# Designing a minibinder for a Celeribacter HPt domain-containing protein

The target is an HPt domain-containing protein from Celeribacter.

Target sequence: MPNKSLSDAAIRQRLAEAIGRTRQNFIDDLIVKMPEIEGLQARIGACPGDRDALDRLAFLTHRMSGIAATVGFPEIGKRAGAIHDLVSSFERSDRHQTILSREIETLLDLMEDAVVDEM

Starting binder sequence: SELDDVARLLRRVDAGEPGQISGEETIDAFEIVMEFFDRNDQGGTPEEQEIVDRFLPFFRELIRELA

Predicted complex (target, then binder):
Amino acid sequence: MPNKSLSDAAIRQRLAEAIGRTRQNFIDDLIVKMPEIEGLQARIGACPGDRDALDRLAFLTHRMSGIAATVGFPEIGKRAGAIHDLVSSFERSDRHQTILSREIETLLDLMEDAVVDEM
Amino acid sequence: SELDDVARLLRRVDAGEPGQISGEETIDAFEIVMEFFDRNDQGGTPEEQEIVDRFLPFFRELIRELA
Repeated sequence: MPNKSLSDAAIRQRLAEAIGRTRQNFIDDLIVKMPEIEGLQARIGACPGDRDALDRLAFLTHRMSGIAATVGFPEIGKRAGAIHDLVSSFERSDRHQTILSREIETLLDLMEDAVVDEM
Repeated sequence: SELDDVARLLRRVDAGEPGQISGEETIDAFEIVMEFFDRNDQGGTPEEQEIVDRFLPFFRELIRELA
């Protein structure tokens, strides 16, 4: 009988390599996105109705939440998803702005930890 | 679009036969989606975004089953 384990082993190896490359690209992207997210946080803090900043943050956190769990950063994915949901249904209240600011700081801390650990 | 192959794969999943989709096809689709993210830092069309949003949960579940 043909040996399916060779095909399975080759598939698993290819998968590990693709995920590994994507994980490295994700970490490299975090380095670039940390200052961008910090800038967006400052813009939203100065002007909570800054639609362009909110939309950009929603996009970045949506993409991050879609990738992070797959490449081994489930807490980053969870926090990014929470930010995306807050921004997408954003209400202009002091409570929602406080929650959003806290979630952004948490995400930034997790991003920094991931970058440091992978150095 | 470059995502046509991914959309085709997702239609086969919707047909109820995800086990007939090869690991090679799935990995190829994953790489296409990652290239899409690299090229579209400002976002793609709504149709392209929907394809990606449907693919990533499928891929994550598939990886969980293969582990």

Every structure and outcome here is computed rather than measured, with each effect judged by comparing predicted interfaces.

## 1. Ala67Leu

Ala67, at the binder's C-terminus, has no stable contact with the target. Swapped into the starting design, Ala67Leu boosts predicted binding. This candidate becomes the template, the best design so far, on which further changes are made.

Leu67 only grazes target Leu15, while binder Asp41 loses its salt bridge to target Arg63 and binder Ile63 leaves target Ile19. A little extra nonpolar cover may help, but the contacts do not clearly explain the gain.

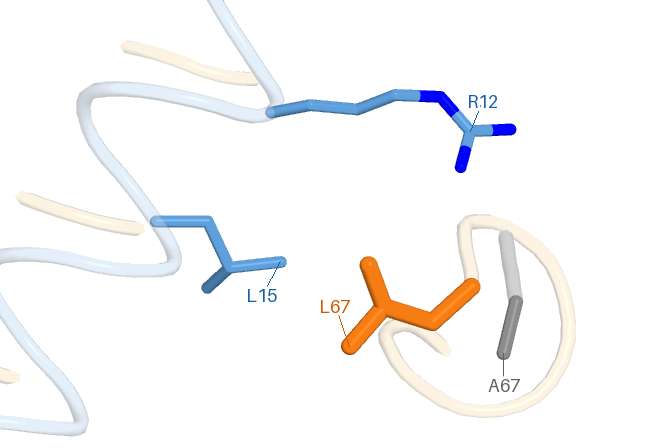
Ala67Leu, with the old side chain in gray, the new one in orange, and target Arg12 and Leu15 in blue. Each close-up shows one of several predicted models, with close polar atoms joined by dashes; the text follows the consensus of the predictions, so the two can differ.

## 2. Glu24Leu + Gln42Asp

Binder Glu24, in helix 2, rests against target Arg14 and forms a salt bridge with it; the loop residue Gln42 brushes target Arg56 and Phe59. With Glu24Leu + Gln42Asp, the binder is predicted to hold the target less firmly, so the template stays.

Leu24 lies against target Ile11 and Arg14 but cannot pair with the arginine's charge, and Asp42 grazes only target Phe59. The lost salt bridge is a plausible cause, though the changes are not separated.

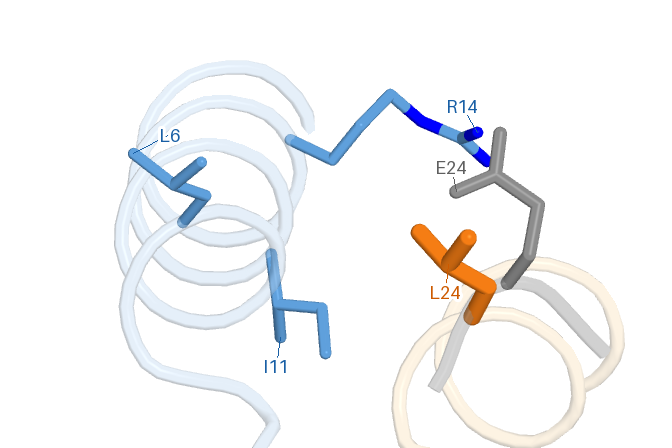
Glu24Leu beside target Leu6, Ile11 and Arg14.

## 3. Asp53Glu

Asp53, in binder helix 3, sits against target His62 and hydrogen-bonds to it. Built from the template, the Asp53Glu candidate is predicted to be by far the weaker binder, and is dropped.

It cannot be placed reliably on the target, so its contacts are unknown. Glutamate keeps the charge but adds a methylene group, which suggests that reach matters here.

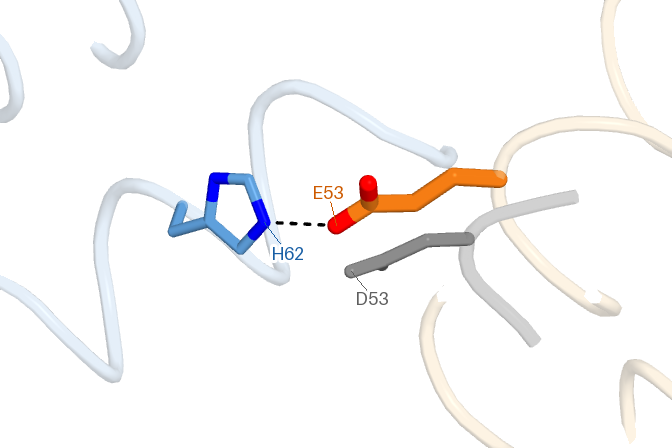
Asp53Glu beside target His62.

## 4. Pro18Ala + Leu62Phe

Neither Pro18, in a binder loop, nor Leu62, in helix 3, touches the target consistently. In the Pro18Ala + Leu62Phe candidate, predicted recognition of the target improves over the template, and both changes carry forward.

Ala18 stays out of contact, whereas Phe62 reaches target Leu15. Binder Leu66 also settles against target Ile11 and Arg12, although binder Glu24 loses its packing with target Arg14. The larger ring probably extends the nonpolar interface, but Ala18 could contribute indirectly.

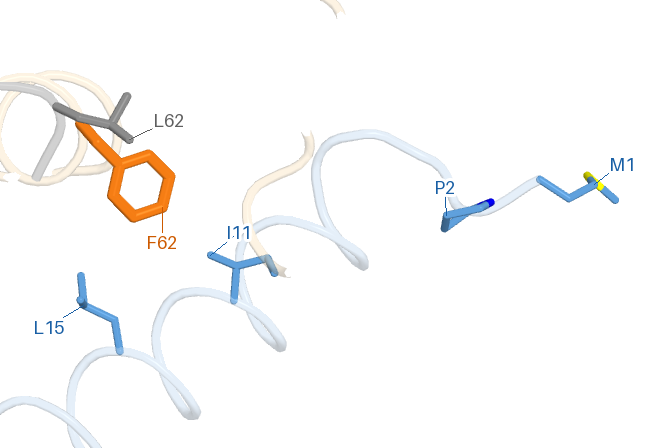
Leu62Phe with target Met1, Pro2, Ile11 and Leu15.

## 5. Phe30Ile + Met34Ser

In binder helix 2, Phe30 lies against target Thr22 and Thr70, and Met34 against target Thr22 and Ile67. Introduced into the template, Phe30Ile + Met34Ser severely impairs predicted binding and is not kept.

Ile30 merely skims target Ala18 and Thr22, while Ser34 touches target Thr22 and hydrogen-bonds to Asn25. The binder shifts, losing the salt bridges from its Glu24 to target Arg14 and its Asp41 to target Arg56. The smaller side chains likely leave the middle of the interface underfilled.

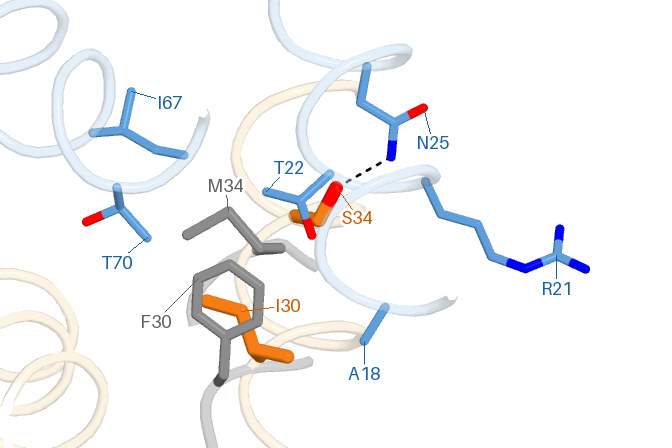
Phe30Ile + Met34Ser among target Ala18, Thr22, Asn25, Ile67 and Thr70.

## 6. Leu66Val

Leu66, at the end of binder helix 3, contacts target Ile11, Arg12 and Leu15, with a backbone hydrogen bond to Arg12. With Leu66Val, the binder is expected to grip the target more firmly, and this becomes the template.

Val66 still rests on target Arg12 and Leu15. Binder Arg60 gains packing with target Ala69 and Thr70 and a hydrogen bond to Thr70, while binder Met34 leaves target Ile67. A shorter side chain that remains nonpolar may let helix 3 seat better.

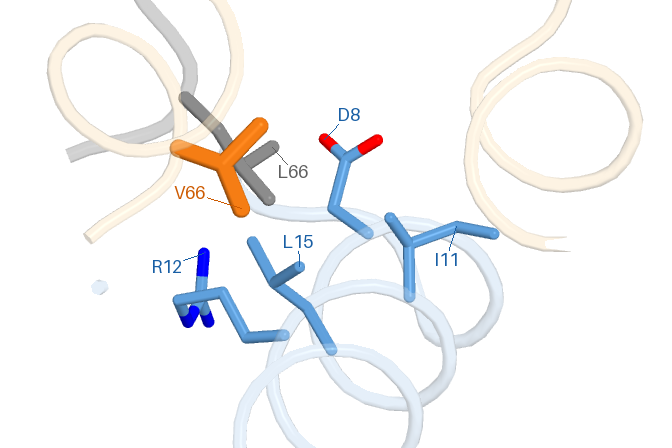
Leu66Val with target Asp8, Ile11, Arg12 and Leu15.

## 7. Phe37Leu

Phe37, in binder helix 2, leans on target Arg63 and Ile67 and makes a backbone hydrogen bond to Arg63. Made from the template, the Phe37Leu candidate is computed to bind neither more strongly nor more weakly. The template keeps Phe37.

Leu37 reproduces the same contacts, so the aromatic ring appears dispensable.

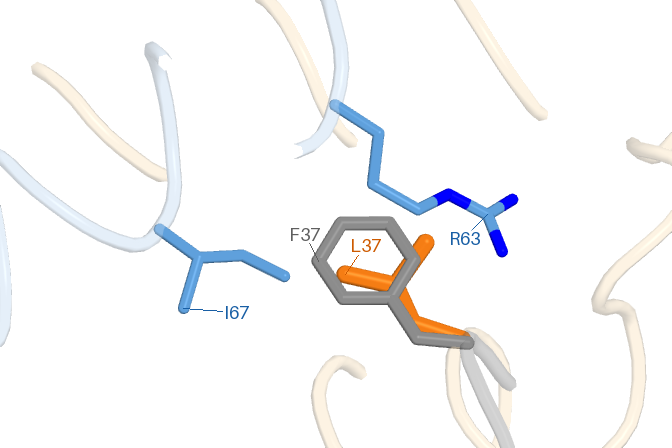
Phe37Leu beside target Arg63 and Ile67.

## 8. Arg60Pro + Val66Lys

In binder helix 3, Arg60 lies across target Ala69 and Thr70, hydrogen-bonding to Thr70 and the Gly66 backbone; Val66 contacts target Arg12 and Leu15. In the Arg60Pro + Val66Lys candidate, modelled recognition is far poorer than in the template, and both changes are discarded.

Pro60 scarcely reaches target Thr70, Lys66 finds no lasting contact, and binder Leu67 leaves target Arg12. Proline lacks arginine's hydrogen-bond donors and may distort the helix, while lysine may be repelled by target Arg12. Either could drive the loss.

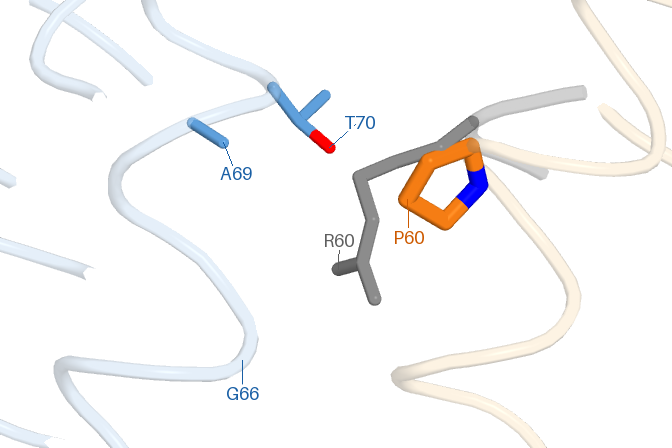
Arg60Pro with target Gly66, Ala69 and Thr70.

## 9. Phe30Val + Phe59Arg

Binder Phe30 covers target Ala18, Thr22 and Thr70, and binder Phe59, in helix 3, meets target Leu15 and Thr70. Placed in the template, Phe30Val + Phe59Arg greatly weakens predicted binding and is set aside.

Val30 only brushes target Leu15. Arg59 touches target Thr70 and hydrogen-bonds to it and to the Gly66 backbone. However, the binder moves, breaking the salt bridges from its Glu24 to target Arg14 and its Glu31 to target Arg21. The new polar bonds apparently cannot replace the aromatic packing.

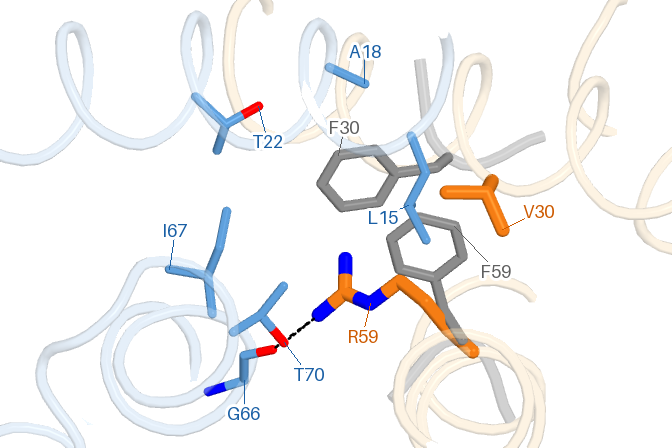
Phe30Val + Phe59Arg among target Leu15, Ala18, Thr22, Gly66 and Thr70.

## 10. Gln42Phe + Leu67Arg

Binder Gln42 lightly touches target Arg56 and Phe59, and binder Leu67 now rests on target Arg12 and Leu15. With Gln42Phe + Leu67Arg, the predicted hold on the target loosens, and the template stands.

Phe42 is as marginal a contact as glutamine, while Arg67 has no steady partner. The likelier culprit is position 67, where a nonpolar contact gives way to a positive charge near target Arg12.

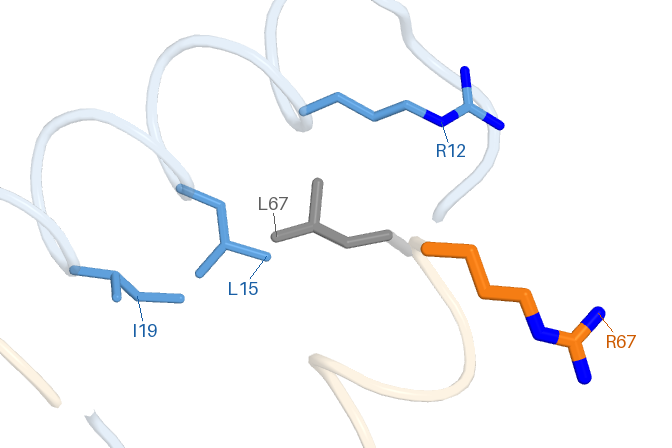
Leu67Arg with target Arg12, Leu15 and Ile19.

## 11. Val66Asp

Binder Val66 sits against target Arg12 and Leu15. Derived from the template, the Val66Asp candidate is the weaker binder in the prediction, so valine stays.

Asp66 makes only glancing contact with target Ile11, Arg12 and Leu15, forming no salt bridge. Binder Phe30 and Arg60 both lose packing with target Thr70, and Arg60 also with target Ala69. Despite the nearby arginine, this site seems to prefer nonpolar surface to a complementary charge.

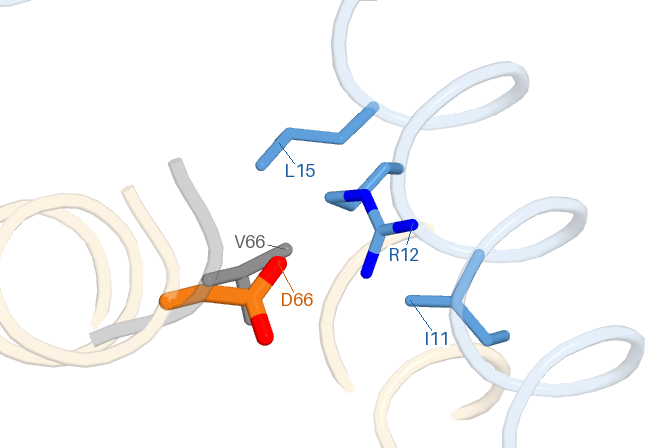
Val66Asp with target Ile11, Arg12 and Leu15.

## 12. Phe37Ser + Gly44Val

Binder Phe37 contacts target Arg63 and Ile67, whereas Gly44, in a binder loop, has no regular partner. In the Phe37Ser + Gly44Val candidate, computed recognition is better than in the template, and both changes are adopted.

Ser37 gives up the packing but keeps the backbone hydrogen bond to target Arg63, and Val44 reaches target Phe59. Binder Met34 regains target Ile67, and binder Asp41 regains its salt bridge to target Arg63, though it also nears the like-charged target Asp29. The new contacts probably outweigh the lost ring, but neither change can be credited alone.

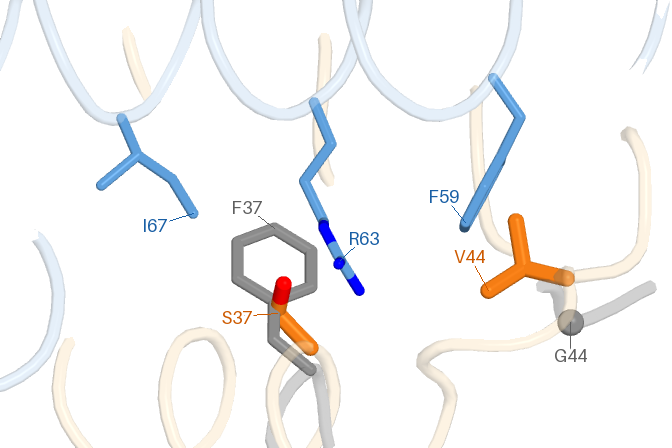
Phe37Ser + Gly44Val with target Phe59, Arg63 and Ile67.

## 13. Asp41Ala + Gly43Ala

Binder Asp41, in the same loop, forms salt bridges with target Lys33, Arg56 and Arg63 but lies near target Asp29; binder Gly43 skims target Phe59. Swapped into the template, Asp41Ala + Gly43Ala leaves predicted binding essentially unaltered and is not retained.

Ala41 keeps only a backbone hydrogen bond to target Arg56, Ala43 still skims target Phe59, and binder Asn40 gains a backbone hydrogen bond to target Arg63. That bond and relief from charge repulsion may offset the lost salt bridges.

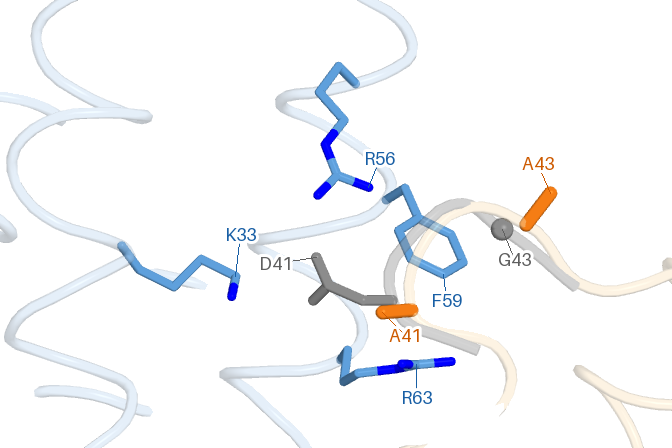
Asp41Ala + Gly43Ala with target Lys33, Arg56, Phe59 and Arg63.

## 14. Gly43Trp + Asp53Leu

Binder Gly43 grazes target Phe59, and binder Asp53 touches and hydrogen-bonds to target His62. With Gly43Trp + Asp53Leu, the binder is modelled as holding the target less firmly, so the template is unchanged.

Trp43 makes no persistent contact. Leu53 still touches target His62 but loses the hydrogen bond, and binder Gln49 moves from that histidine to target Phe59. Together with Asp53Glu, this suggests that the histidine suits a short polar partner, although the tryptophan may share responsibility.

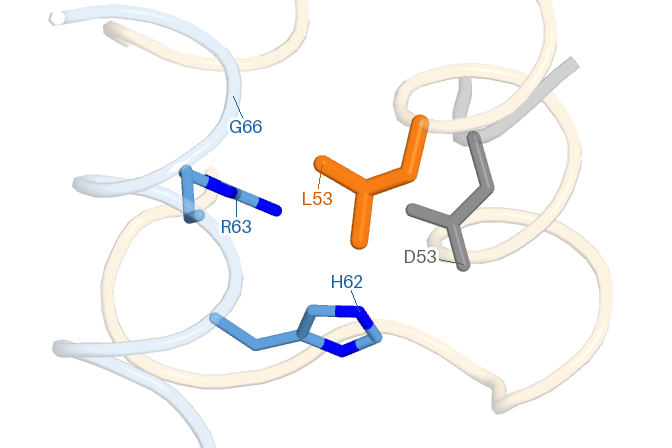
Asp53Leu with target His62, Arg63 and Gly66.

## 15. Thr26Ile + Ser37Leu

In binder helix 2, Thr26 has no stable target contact, and Ser37 offers only its backbone hydrogen bond to target Arg63. Built from the template, the Thr26Ile + Ser37Leu candidate is predicted to bind about as strongly, and is not taken forward.

Ile26 remains out of contact. Leu37 keeps the hydrogen bond and adds packing with target Arg63 and Ile67, but binder Val44 leaves target Phe59 and binder Asp41 loses its bridge to target Arg63. Gains and losses plausibly cancel.

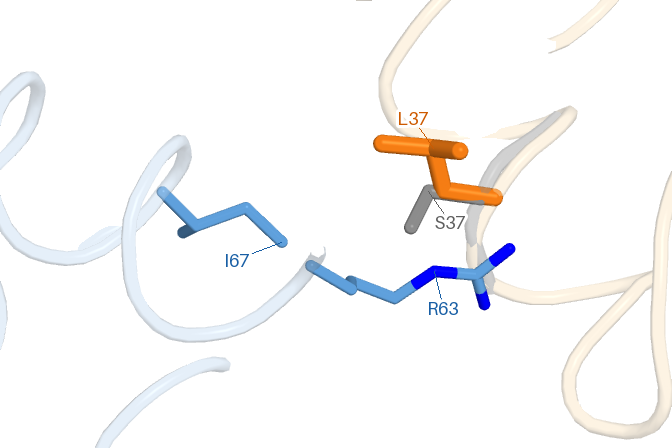
Ser37Leu beside target Arg63 and Ile67.

## 16. Gln42Asp + Glu61Arg

Binder Gln42 brushes target Arg56 and Phe59, while Glu61, in binder helix 3, has no lasting contact. In the Gln42Asp + Glu61Arg candidate, predicted recognition roughly equals that of the template, which is kept.

Asp42 makes the same faint contacts, and Arg61 gains none. Both positions appear peripheral, which points toward Glu24Leu as the costly change in candidate 2.

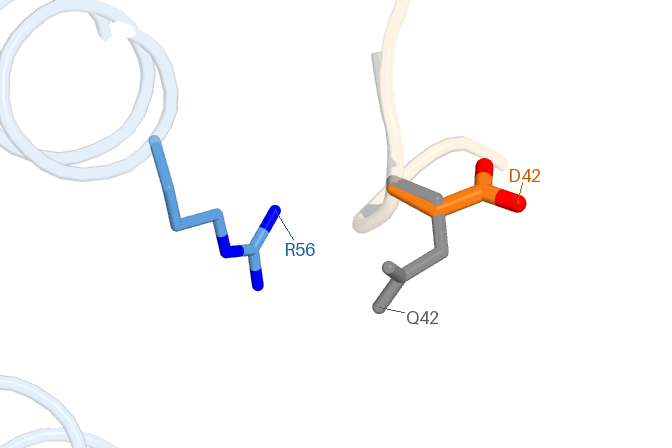
Gln42Asp beside target Arg56.

## What this target wants from a binder

The best design overall is candidate 12, predicted to bind far better than the start. It carries Pro18Ala + Phe37Ser + Gly44Val + Leu62Phe + Leu66Val + Ala67Leu.

Final binder sequence: SELDDVARLLRRVDAGEAGQISGEETIDAFEIVMEFSDRNDQGVTPEEQEIVDRFLPFFREFIREVL

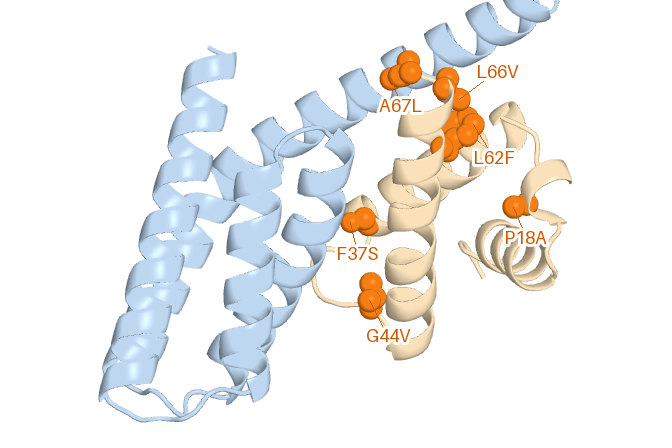
The final complex, with the target in pale blue, the binder in pale orange, and side chains that differ from the start as orange spheres.

The predictions favor nonpolar cover around target Leu15, supplied by binder Ile27, Phe59, Phe62, Ile63, Val66 and Leu67. Fit matters as well as size: valine outperforms leucine at position 66, while leucine outperforms alanine at 67. Near target Thr22 and Thr70, they favor the bulk of binder Phe30, Met34 and Phe59, though these are tested only in paired changes.

Among polar contacts, they favor a short aspartate at binder position 53 for target His62, and arginine at 60 for target Gly66 and Thr70. Binder Glu24, Asp28 and Glu31 complement target Arg14, with Glu31 also reaching target Arg21; of these acids, only Glu24 is varied. Binder Val44 against target Phe59 is favored in combination with Ser37. Binder positions 37, 41 and 42 appear tolerant, even though Asp41 forms salt bridges.

The predictions argue against shrinking the binder's central nonpolar side chains, placing charge at 66 or 67, lengthening Asp53 or making it nonpolar, removing the acid at 24, and putting proline at 60.